User: The target is a bacterial ferredoxin, or possibly one domain of it, and the binder is a nanobody.
Target sequence: MNCNDNTAVFCDCKTTQTQEFCGNADDNIASNKKLSIELLAIDLSRCNRCIPTAKKLKKALEILRPVAQILGIELEYKETVVFSLEDAKEKALLSSPTIRINGHDTVQNVQESLCESCSSLTQNNIPIDCRDWYYKGKLYSYPPLPMLVEIILKALLNIDDLQPVSQKPLQELPANLMTYFENSLEKKSCG
Starting nanobody: EVQLVESGGGLVQPGGSLRLSCTTSTSSDDIFGMGWYRQAPGKQRELVASITDDGNAYYADSMKGRFTISRDNARNTVFLEMNNLTTEDTAVYYCNALVETEEGSLSNYWGQGTQVTVSS

In silico complex, binder last:
Amino acid sequence: MNCNDNTAVFCDCKTTQTQEFCGNADDNIASNKKLSIELLAIDLSRCNRCIPTAKKLKKALEILRPVAQILGIELEYKETVVFSLEDAKEKALLSSPTIRINGHDTVQNVQESLCESCSSLTQNNIPIDCRDWYYKGKLYSYPPLPMLVEIILKALLNIDDLQPVSQKPLQELPANLMTYFENSLEKKSCG
Amino acid sequence: EVQLVESGGGLVQPGGSLRLSCTTSTSSDDIFGMGWYRQAPGKQRELVASITDDGNAYYADSMKGRFTISRDNARNTVFLEMNNLTTEDTAVYYCNALVETEEGSLSNYWGQGTQVTVSS
């Protein structure tokens, strides 16, 4: 059975002269579009800022995966632990943790405050800062779930404007990260 | 209110092994990490090991190679396998959980402790 002259005017939505209920039977949404979310952090084993950030980000992605799927957008998620000063320069890390979507930092302005858990990963407990997160007039030590859902949802809706980029290596790191990597206990190997 | 229940402590000879467990009543969605601390008489409480809900483990340097932390997410339980115990491991062992009590707010919770005694 089809919708020609022996059926109701069931096949419309194009510029055929009578507007009716009509769907193109082959209305496929190509799933070539990709939203790549990357969490970059100096530590994901002890840092009480980086660990909750990862957990909240995964929860936000779990919530939004069905939406992305319906929109024909592939969600990818990667956690990257930055192990050295050279690695941080190569990855253009300005602050820990950092969330990137298609290579773009989600927050360009760096605001930081004392991170006792990351400080404890250094020799002599040297003060190390972690990224602060502003959302709806409040300052958080890790991003609240609504903030992350909002960021990712906006990226999904604006996918065509989010061309993938690769960050260029830094010539110099911010002082906070340089201090961390020069004094980190976890980077101790043969020396 | 978060409750942590430790078990598995006891008396063991040097060179022996014990397995500690800690169970919480709180949903695993609110638990950001669990771990074990210990306190010997006259000393300060010290980290032994911790583990995230993703399975990322951290060990204090003196514990590496002898102790293994693991978790069972389905039962909200963390385990500490302690091997090659010495008298210096004698302490009260405390379970710890890092719990989100409100959006964006973390708190540490502690069990009552379980005694581990290594003695011939």
Where does the nanobody sit?

Reply: On a target surface that includes the loop around Arg46, a helix bearing Lys55, Lys56 and Lys58, and the stretch around Tyr142. Numbering is sequential along each chain, with no antibody scheme. Every structure and outcome here is computed, and none has been tested experimentally.

User: Binder Leu106, in CDR3, rests on the target's Pro52 and Tyr142. Would you keep Leu106→Val or drop it?

Reply: Drop it; predicted binding suffers. Valine still meets Tyr142 but is apparently too short to reach Pro52. The binder's CDR1 gains contacts while CDR2 loses some, so the effect spreads beyond this position.

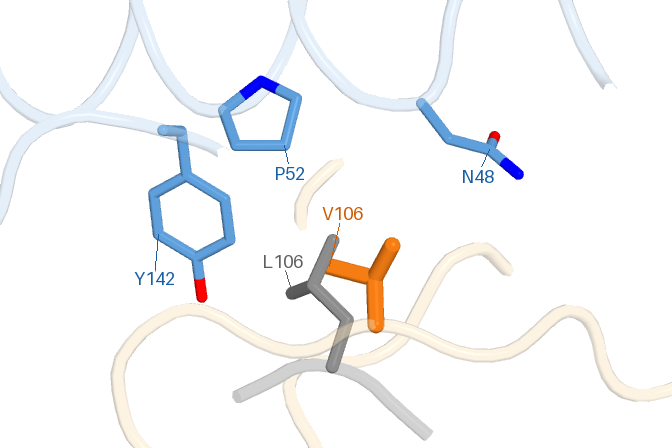
Leu106→Val near the target's Asn48, Pro52 and Tyr142, with the old side chain gray, the new one orange and target residues blue. Throughout, dashed lines are the polar contacts of just the one model drawn; the text counts only contacts that most of the models share.

User: Binder Tyr58, in CDR2, lies against the target's Ser45, Arg46 and Leu121. If Tyr58→His were the only difference from the parent, would predicted binding remain the same?

Reply: Yes, about the same. The smaller ring holds on to Ser45 and Arg46 and gives up Leu121, which seems to contribute little. The parent stays.

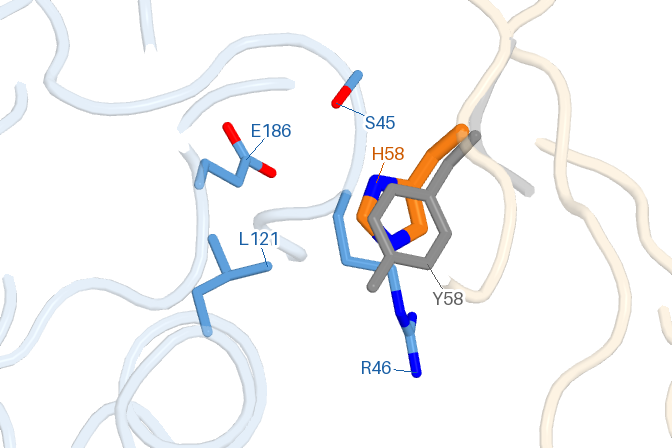
Tyr58→His with the target's Ser45, Arg46, Leu121 and Glu186.

User: In the binder, CDR2's Thr52 touches target Ile51, while CDR3's Glu100 forms a salt bridge with target Lys56 and hydrogen-bonds to Tyr142. What happens to affinity with Thr52→Trp/Glu100→Tyr?

Reply: Predicted affinity falls sharply, and the mutant is discarded. It cannot be placed reliably on the target, so its contacts are unknown. Crowding by tryptophan or loss of the salt bridge could be responsible.

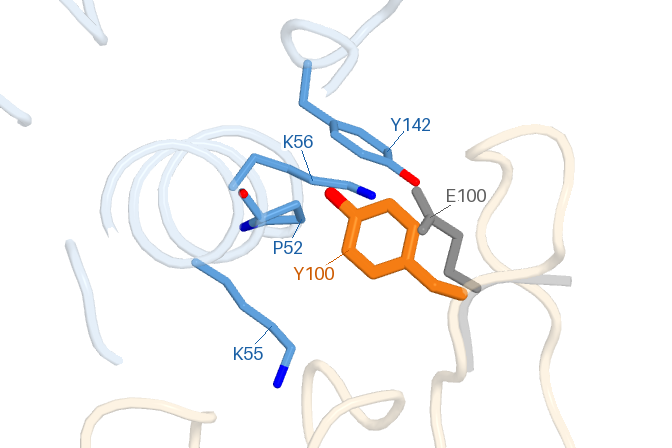
Glu100→Tyr, laid onto the parent's pose, with the target's Pro52, Lys55, Lys56 and Tyr142.

User: Binder Ile31, in CDR1, hydrogen-bonds through its backbone to target Lys55. CDR2's Asp54 pairs with target Lys58 but lies near the like-charged Glu79. How does Ile31→Met/Asp54→Ser change affinity?

Reply: It probably leaves predicted affinity unchanged, so the parent stands. Methionine keeps the backbone bond, and serine only grazes Lys58. Losing an attraction and a repulsion together may roughly cancel.

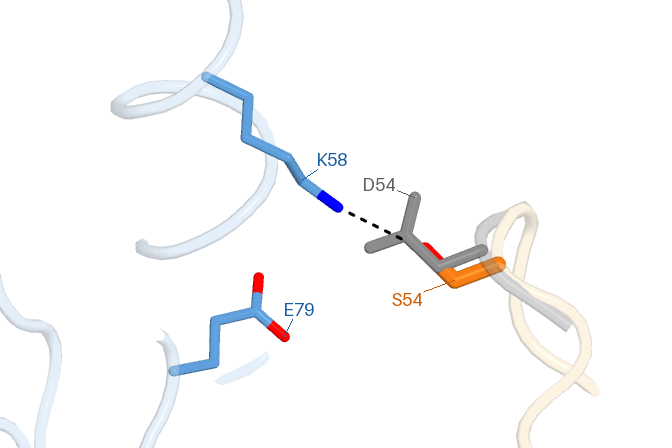
Asp54→Ser with the target's Lys58 and Glu79.

User: Quick question: does Ser50→Ala/Asp54→Arg make the binder bind better? Its Ser50, in CDR2, just brushes target Ser45 and Arg46, and Asp54 has that salt bridge to Lys58.

Reply: No, it is predicted to bind far worse and is dropped. The nanobody adopts a different pose, with Ala50 skimming target Gln69 and Arg54 near the like-charged Lys59. A positive charge may be unwelcome beside this lysine-rich helix, though the alanine could also matter.

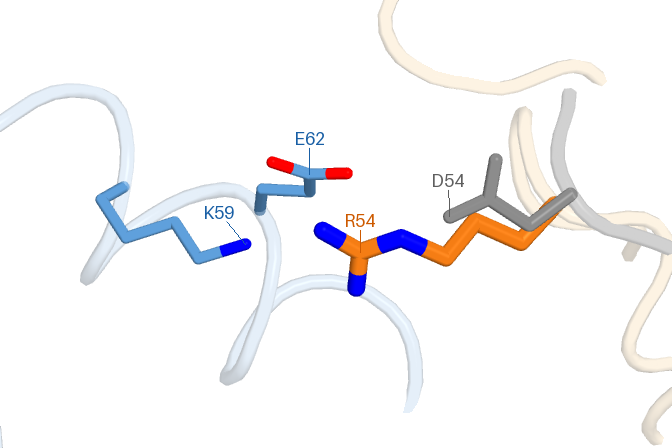
Asp54→Arg, with the old binder laid onto the new pose, near the target's Lys59 and Glu62.

User: Binder Asn56, in CDR2, hydrogen-bonds to the backbone of target Leu44. Would you keep Asn56→Arg or drop it?

Reply: Keep it; predicted binding improves, and this mutant becomes the parent. Arginine gives up that hydrogen bond, but lies along target Leu44 and Ser45 and forms a salt bridge with Glu79. Its length and charge both probably help it use the acidic edge of the site.

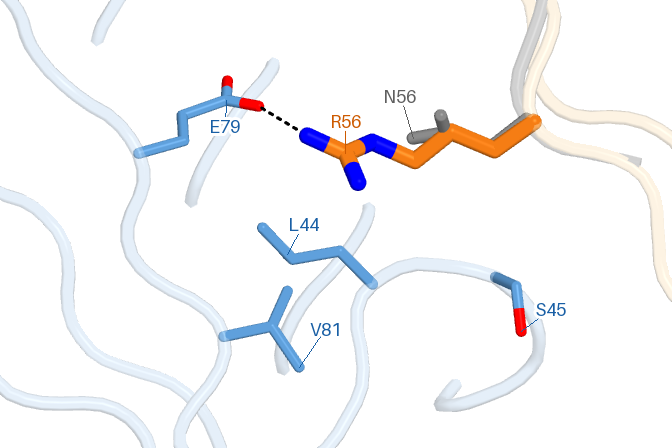
Asn56→Arg with the target's Leu44, Ser45, Glu79 and Val81.

User: Binder Asp53, in CDR2, leans on target Lys55 and forms a salt bridge with it. With Asp53→Phe as the only difference, would predicted binding remain the same?

Reply: No, it would increase, making this the new parent. The ring settles against target Ile51, Ala54, Lys55 and Lys58. Lysine has a long hydrocarbon stem beneath its charge, so these residues can form a nonpolar patch, and covering it seems worth more than the lost salt bridge.

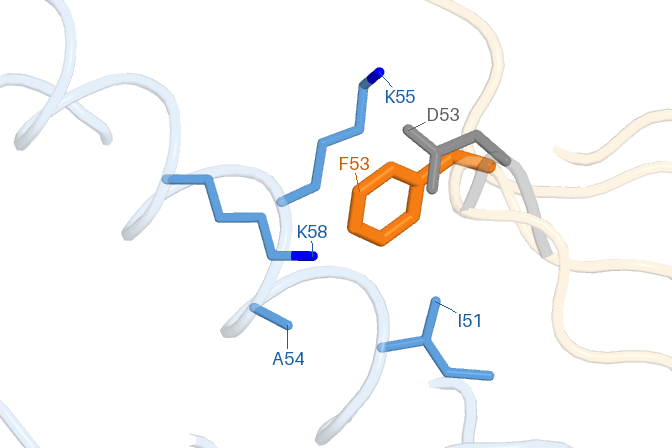
Asp53→Phe with the target's Ile51, Ala54, Lys55 and Lys58.

User: In this parent, binder Tyr58 rests on target Arg46. What happens to affinity when Tyr58→Val is introduced?

Reply: Predicted affinity holds steady, and tyrosine stays. Valine touches target Ser45 and Arg46. Together with the histidine result, this suggests that modest contact with the loop suffices and no ring is needed.

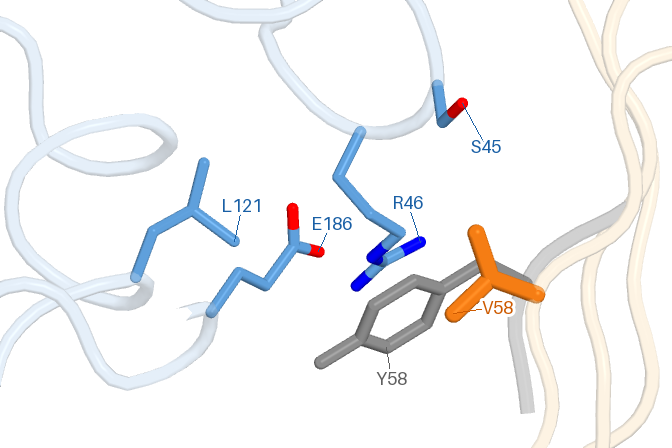
Tyr58→Val with the target's Ser45, Arg46, Leu121 and Glu186.

User: In CDR3, binder Ser105 makes a backbone hydrogen bond to target Tyr142, and Leu106 sits against Pro52 and Tyr142. How does Ser105→Arg/Leu106→Gln change affinity?

Reply: It probably raises predicted affinity, and both substitutions enter the parent. Arg105 keeps the backbone bond, lies on target Tyr140 and hydrogen-bonds to the backbone of Leu139. Gln106 leaves Pro52, stays on Tyr142 and bonds to the backbone of Asn48. Binder Asp29, Phe32 and Ser50 also gain contacts. Long polar side chains may suit these accessible backbone groups, but neither substitution can be credited alone.

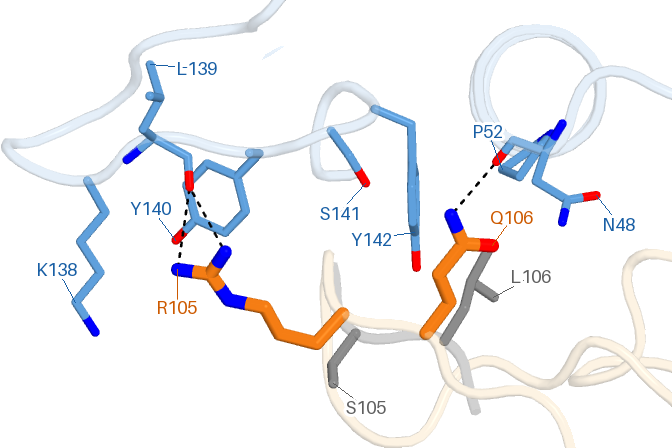
Ser105→Arg/Leu106→Gln with the target's Asn48, Pro52 and Lys138 through Tyr142.

User: Binder Ser28, in CDR1, bonds through its backbone to target Lys55, and Phe53 covers the patch around Ile51 and Ala54. Does Ser28→Thr/Phe53→Leu make it bind better?

Reply: No, it is predicted to bind worse and is set aside. Thr28 keeps the backbone bond, but Leu53 makes only glancing contact with Lys55. Binder Ser50 also loses target Arg46, and Thr52 loses Ser45. Leucine may be too small to span the patch.

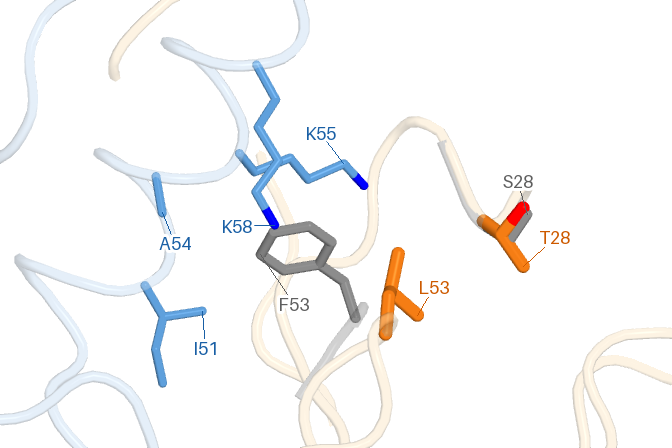
Ser28→Thr/Phe53→Leu, with the target's Ile51, Ala54, Lys55 and Lys58.

User: Now take Ser28→Thr alone, at that same backbone contact with target Lys55. Keep it or drop it?

Reply: Either way; predicted binding hardly shifts, so serine stays. The hydrogen bond survives, as it does not use the side chain. That points to Phe53→Leu as the cause of the previous decline.

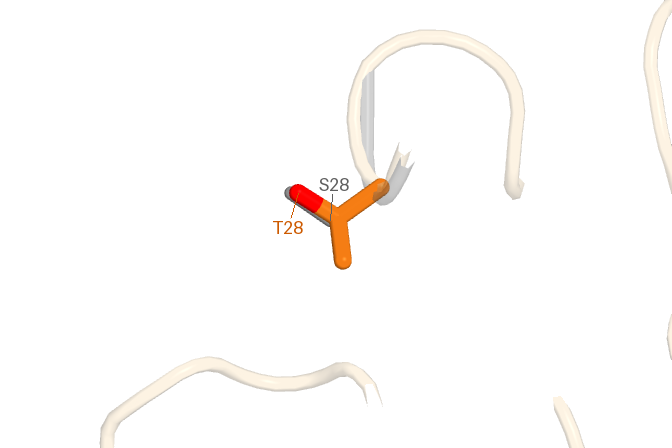
Ser28→Thr, with no target residue close enough to be drawn.

User: Binder Leu98, in CDR3, touches target Asn48. If Leu98→Ile were the only difference, would predicted binding remain the same?

Reply: Yes, roughly, and the parent is retained. Isoleucine scarcely reaches Asn48, and binder Arg105 loses its contacts with target Leu139 and Tyr140. The contacts don't explain why this costs so little, though those interactions may be dispensable.

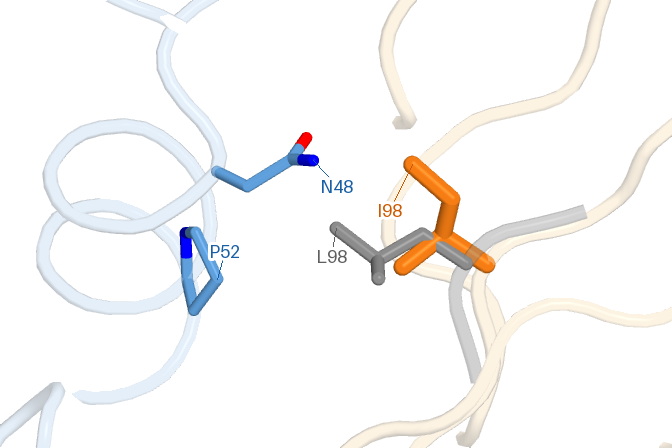
Leu98→Ile with the target's Asn48 and Pro52.

User: Binder Phe32, in CDR1, nestles against target Pro52, Lys55 and Tyr142, while Arg56 lies along Leu44 and Ser45 and pairs with Glu79. What happens to affinity with Phe32→Arg/Arg56→Asp?

Reply: Predicted affinity falls steeply, with no dependable binding arrangement, so the mutant is discarded. In the parent's pose, arginine would bring positive charge toward the target's lysines and aspartate would face Glu79. Either mismatch could be to blame.

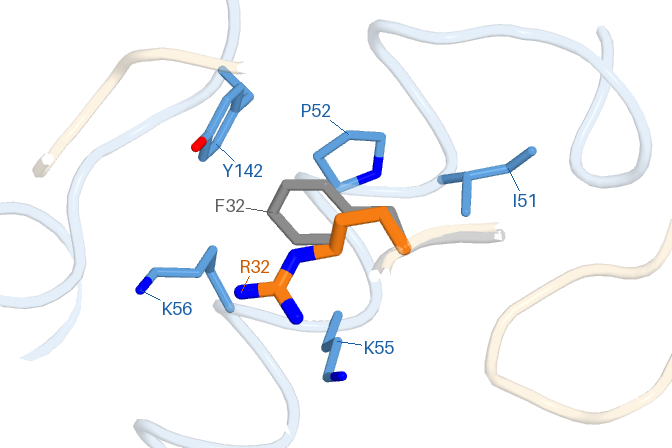
Phe32→Arg, laid onto the parent's pose, with the target's Ile51, Pro52, Lys55, Lys56 and Tyr142.

User: Binder Glu102, in CDR3, only skims target Tyr142. How does Glu102→Leu change affinity?

Reply: It probably leaves predicted affinity where it is, and glutamate stays. Leucine is just as peripheral to Tyr142, so swapping charge for a nonpolar group likely has little to act on.

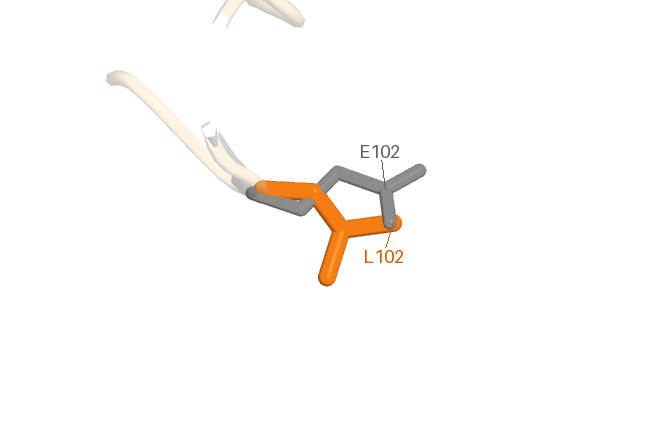
Glu102→Leu, with no target residue near enough to show.

User: Binder Phe53 covers target Ile51, Ala54, Lys55 and Lys58, and Leu98 touches Asn48. Does Phe53→Gln/Leu98→Met make it bind better?

Reply: No, predicted binding is worse, and the parent stands. Met98 keeps Asn48 and adds target Pro52, but Gln53 merely brushes Lys55, and binder Ser50 again loses Arg46. The resemblance to the Leu53 mutant implicates the missing ring, although methionine's effect is not isolated.

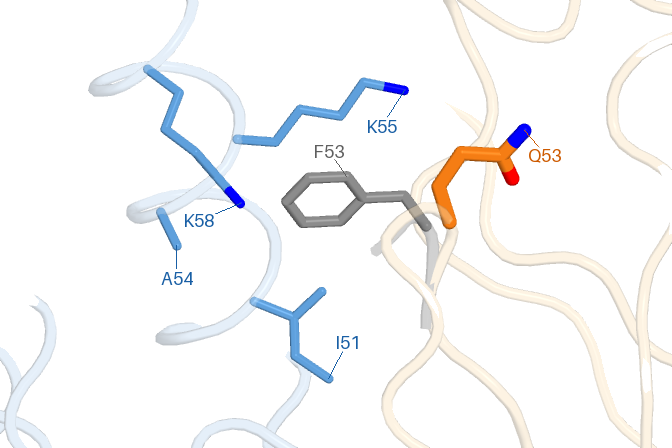
Phe53→Gln with the target's Ile51, Ala54, Lys55 and Lys58.

User: Binder Asp29, in CDR1, hydrogen-bonds to target Lys55 through its backbone. Would you keep Asp29→Glu or drop it?

Reply: Either way; predicted binding is about equal, and aspartate stays. Glutamate preserves both the charge and the backbone bond, so the extra length presumably matters little.

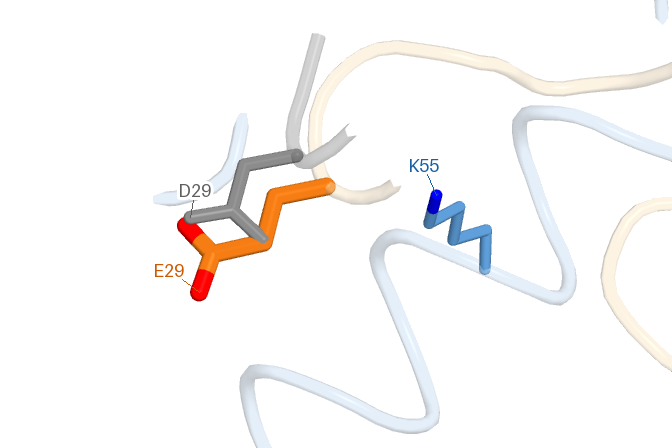
Asp29→Glu with the target's Lys55.

User: Binder Arg56 pairs with target Glu79 and lies along Leu44 and Ser45. Gln106 bonds to the backbone of target Asn48 and rests on Tyr142. With only Arg56→Tyr/Gln106→Pro changed, would predicted binding remain the same?

Reply: No, it would decrease, so neither is carried forward. Tyr56 is only loosely near Leu44 and Glu79, without a salt bridge. Pro106 stays on Tyr142 but cannot donate a hydrogen bond to Asn48. Either loss, or both, could account for the decline.

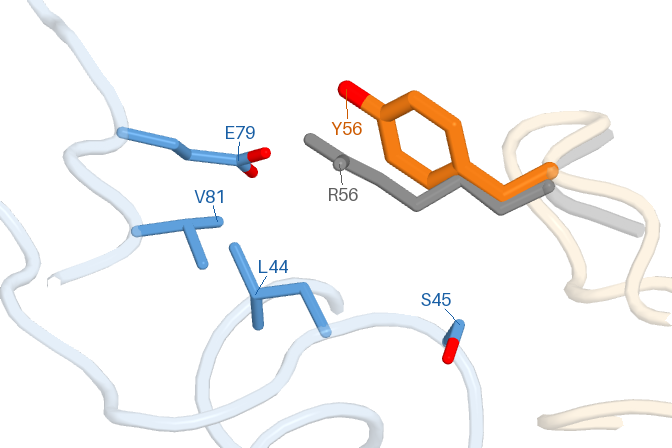
Arg56→Tyr with the target's Leu44, Ser45, Glu79 and Val81.

User: Which design comes out best overall?

Reply: The one carrying Asp53→Phe/Asn56→Arg/Ser105→Arg/Leu106→Gln. It is predicted to bind far better than the starting nanobody, and its interface is modelled with confidence.
Final sequence: EVQLVESGGGLVQPGGSLRLSCTTSTSSDDIFGMGWYRQAPGKQRELVASITFDGRAYYADSMKGRFTISRDNARNTVFLEMNNLTTEDTAVYYCNALVETEEGRQSNYWGQGTQVTVSS

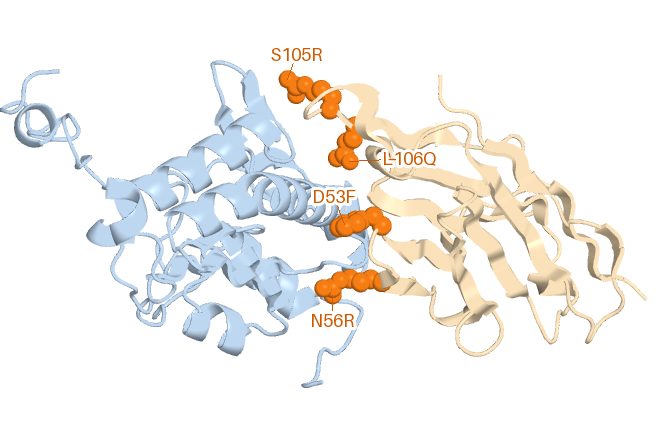
The whole final complex, with the target pale blue, the binder pale orange and side chains that differ from the start as orange spheres.

User: What does this target want from a binder?

Reply: The predictions most clearly favor two features in CDR2: an aromatic ring at binder position 53, covering target Ile51, Ala54 and the neighboring lysines, and a long, positive side chain at 56, reaching target Glu79. In CDR3 they favor Arg105 and Gln106 as a pair, long polar residues that bond to the target's backbone around Tyr142.

The best design also retains binder Phe32 against target Pro52 and Tyr142, Glu100 and Glu103 paired with target Lys56, and Tyr37 and Ser50 bonded to target Arg46, though none is varied alone. Binder positions 28, 29 and 31 hold target Lys55 through their backbones and tolerate the substitutions tried, as do 58 and 102 with their side-chain contacts. Isoleucine is acceptable at 98.

The predictions argue against losing the ring at 53 or shortening Leu106 to valine. On the weaker evidence of paired substitutions, they also disfavor arginine at 32 or 54 near the target's lysines, aspartate or tyrosine at 56, proline at 106, and bulky aromatics at 52 and 100 together.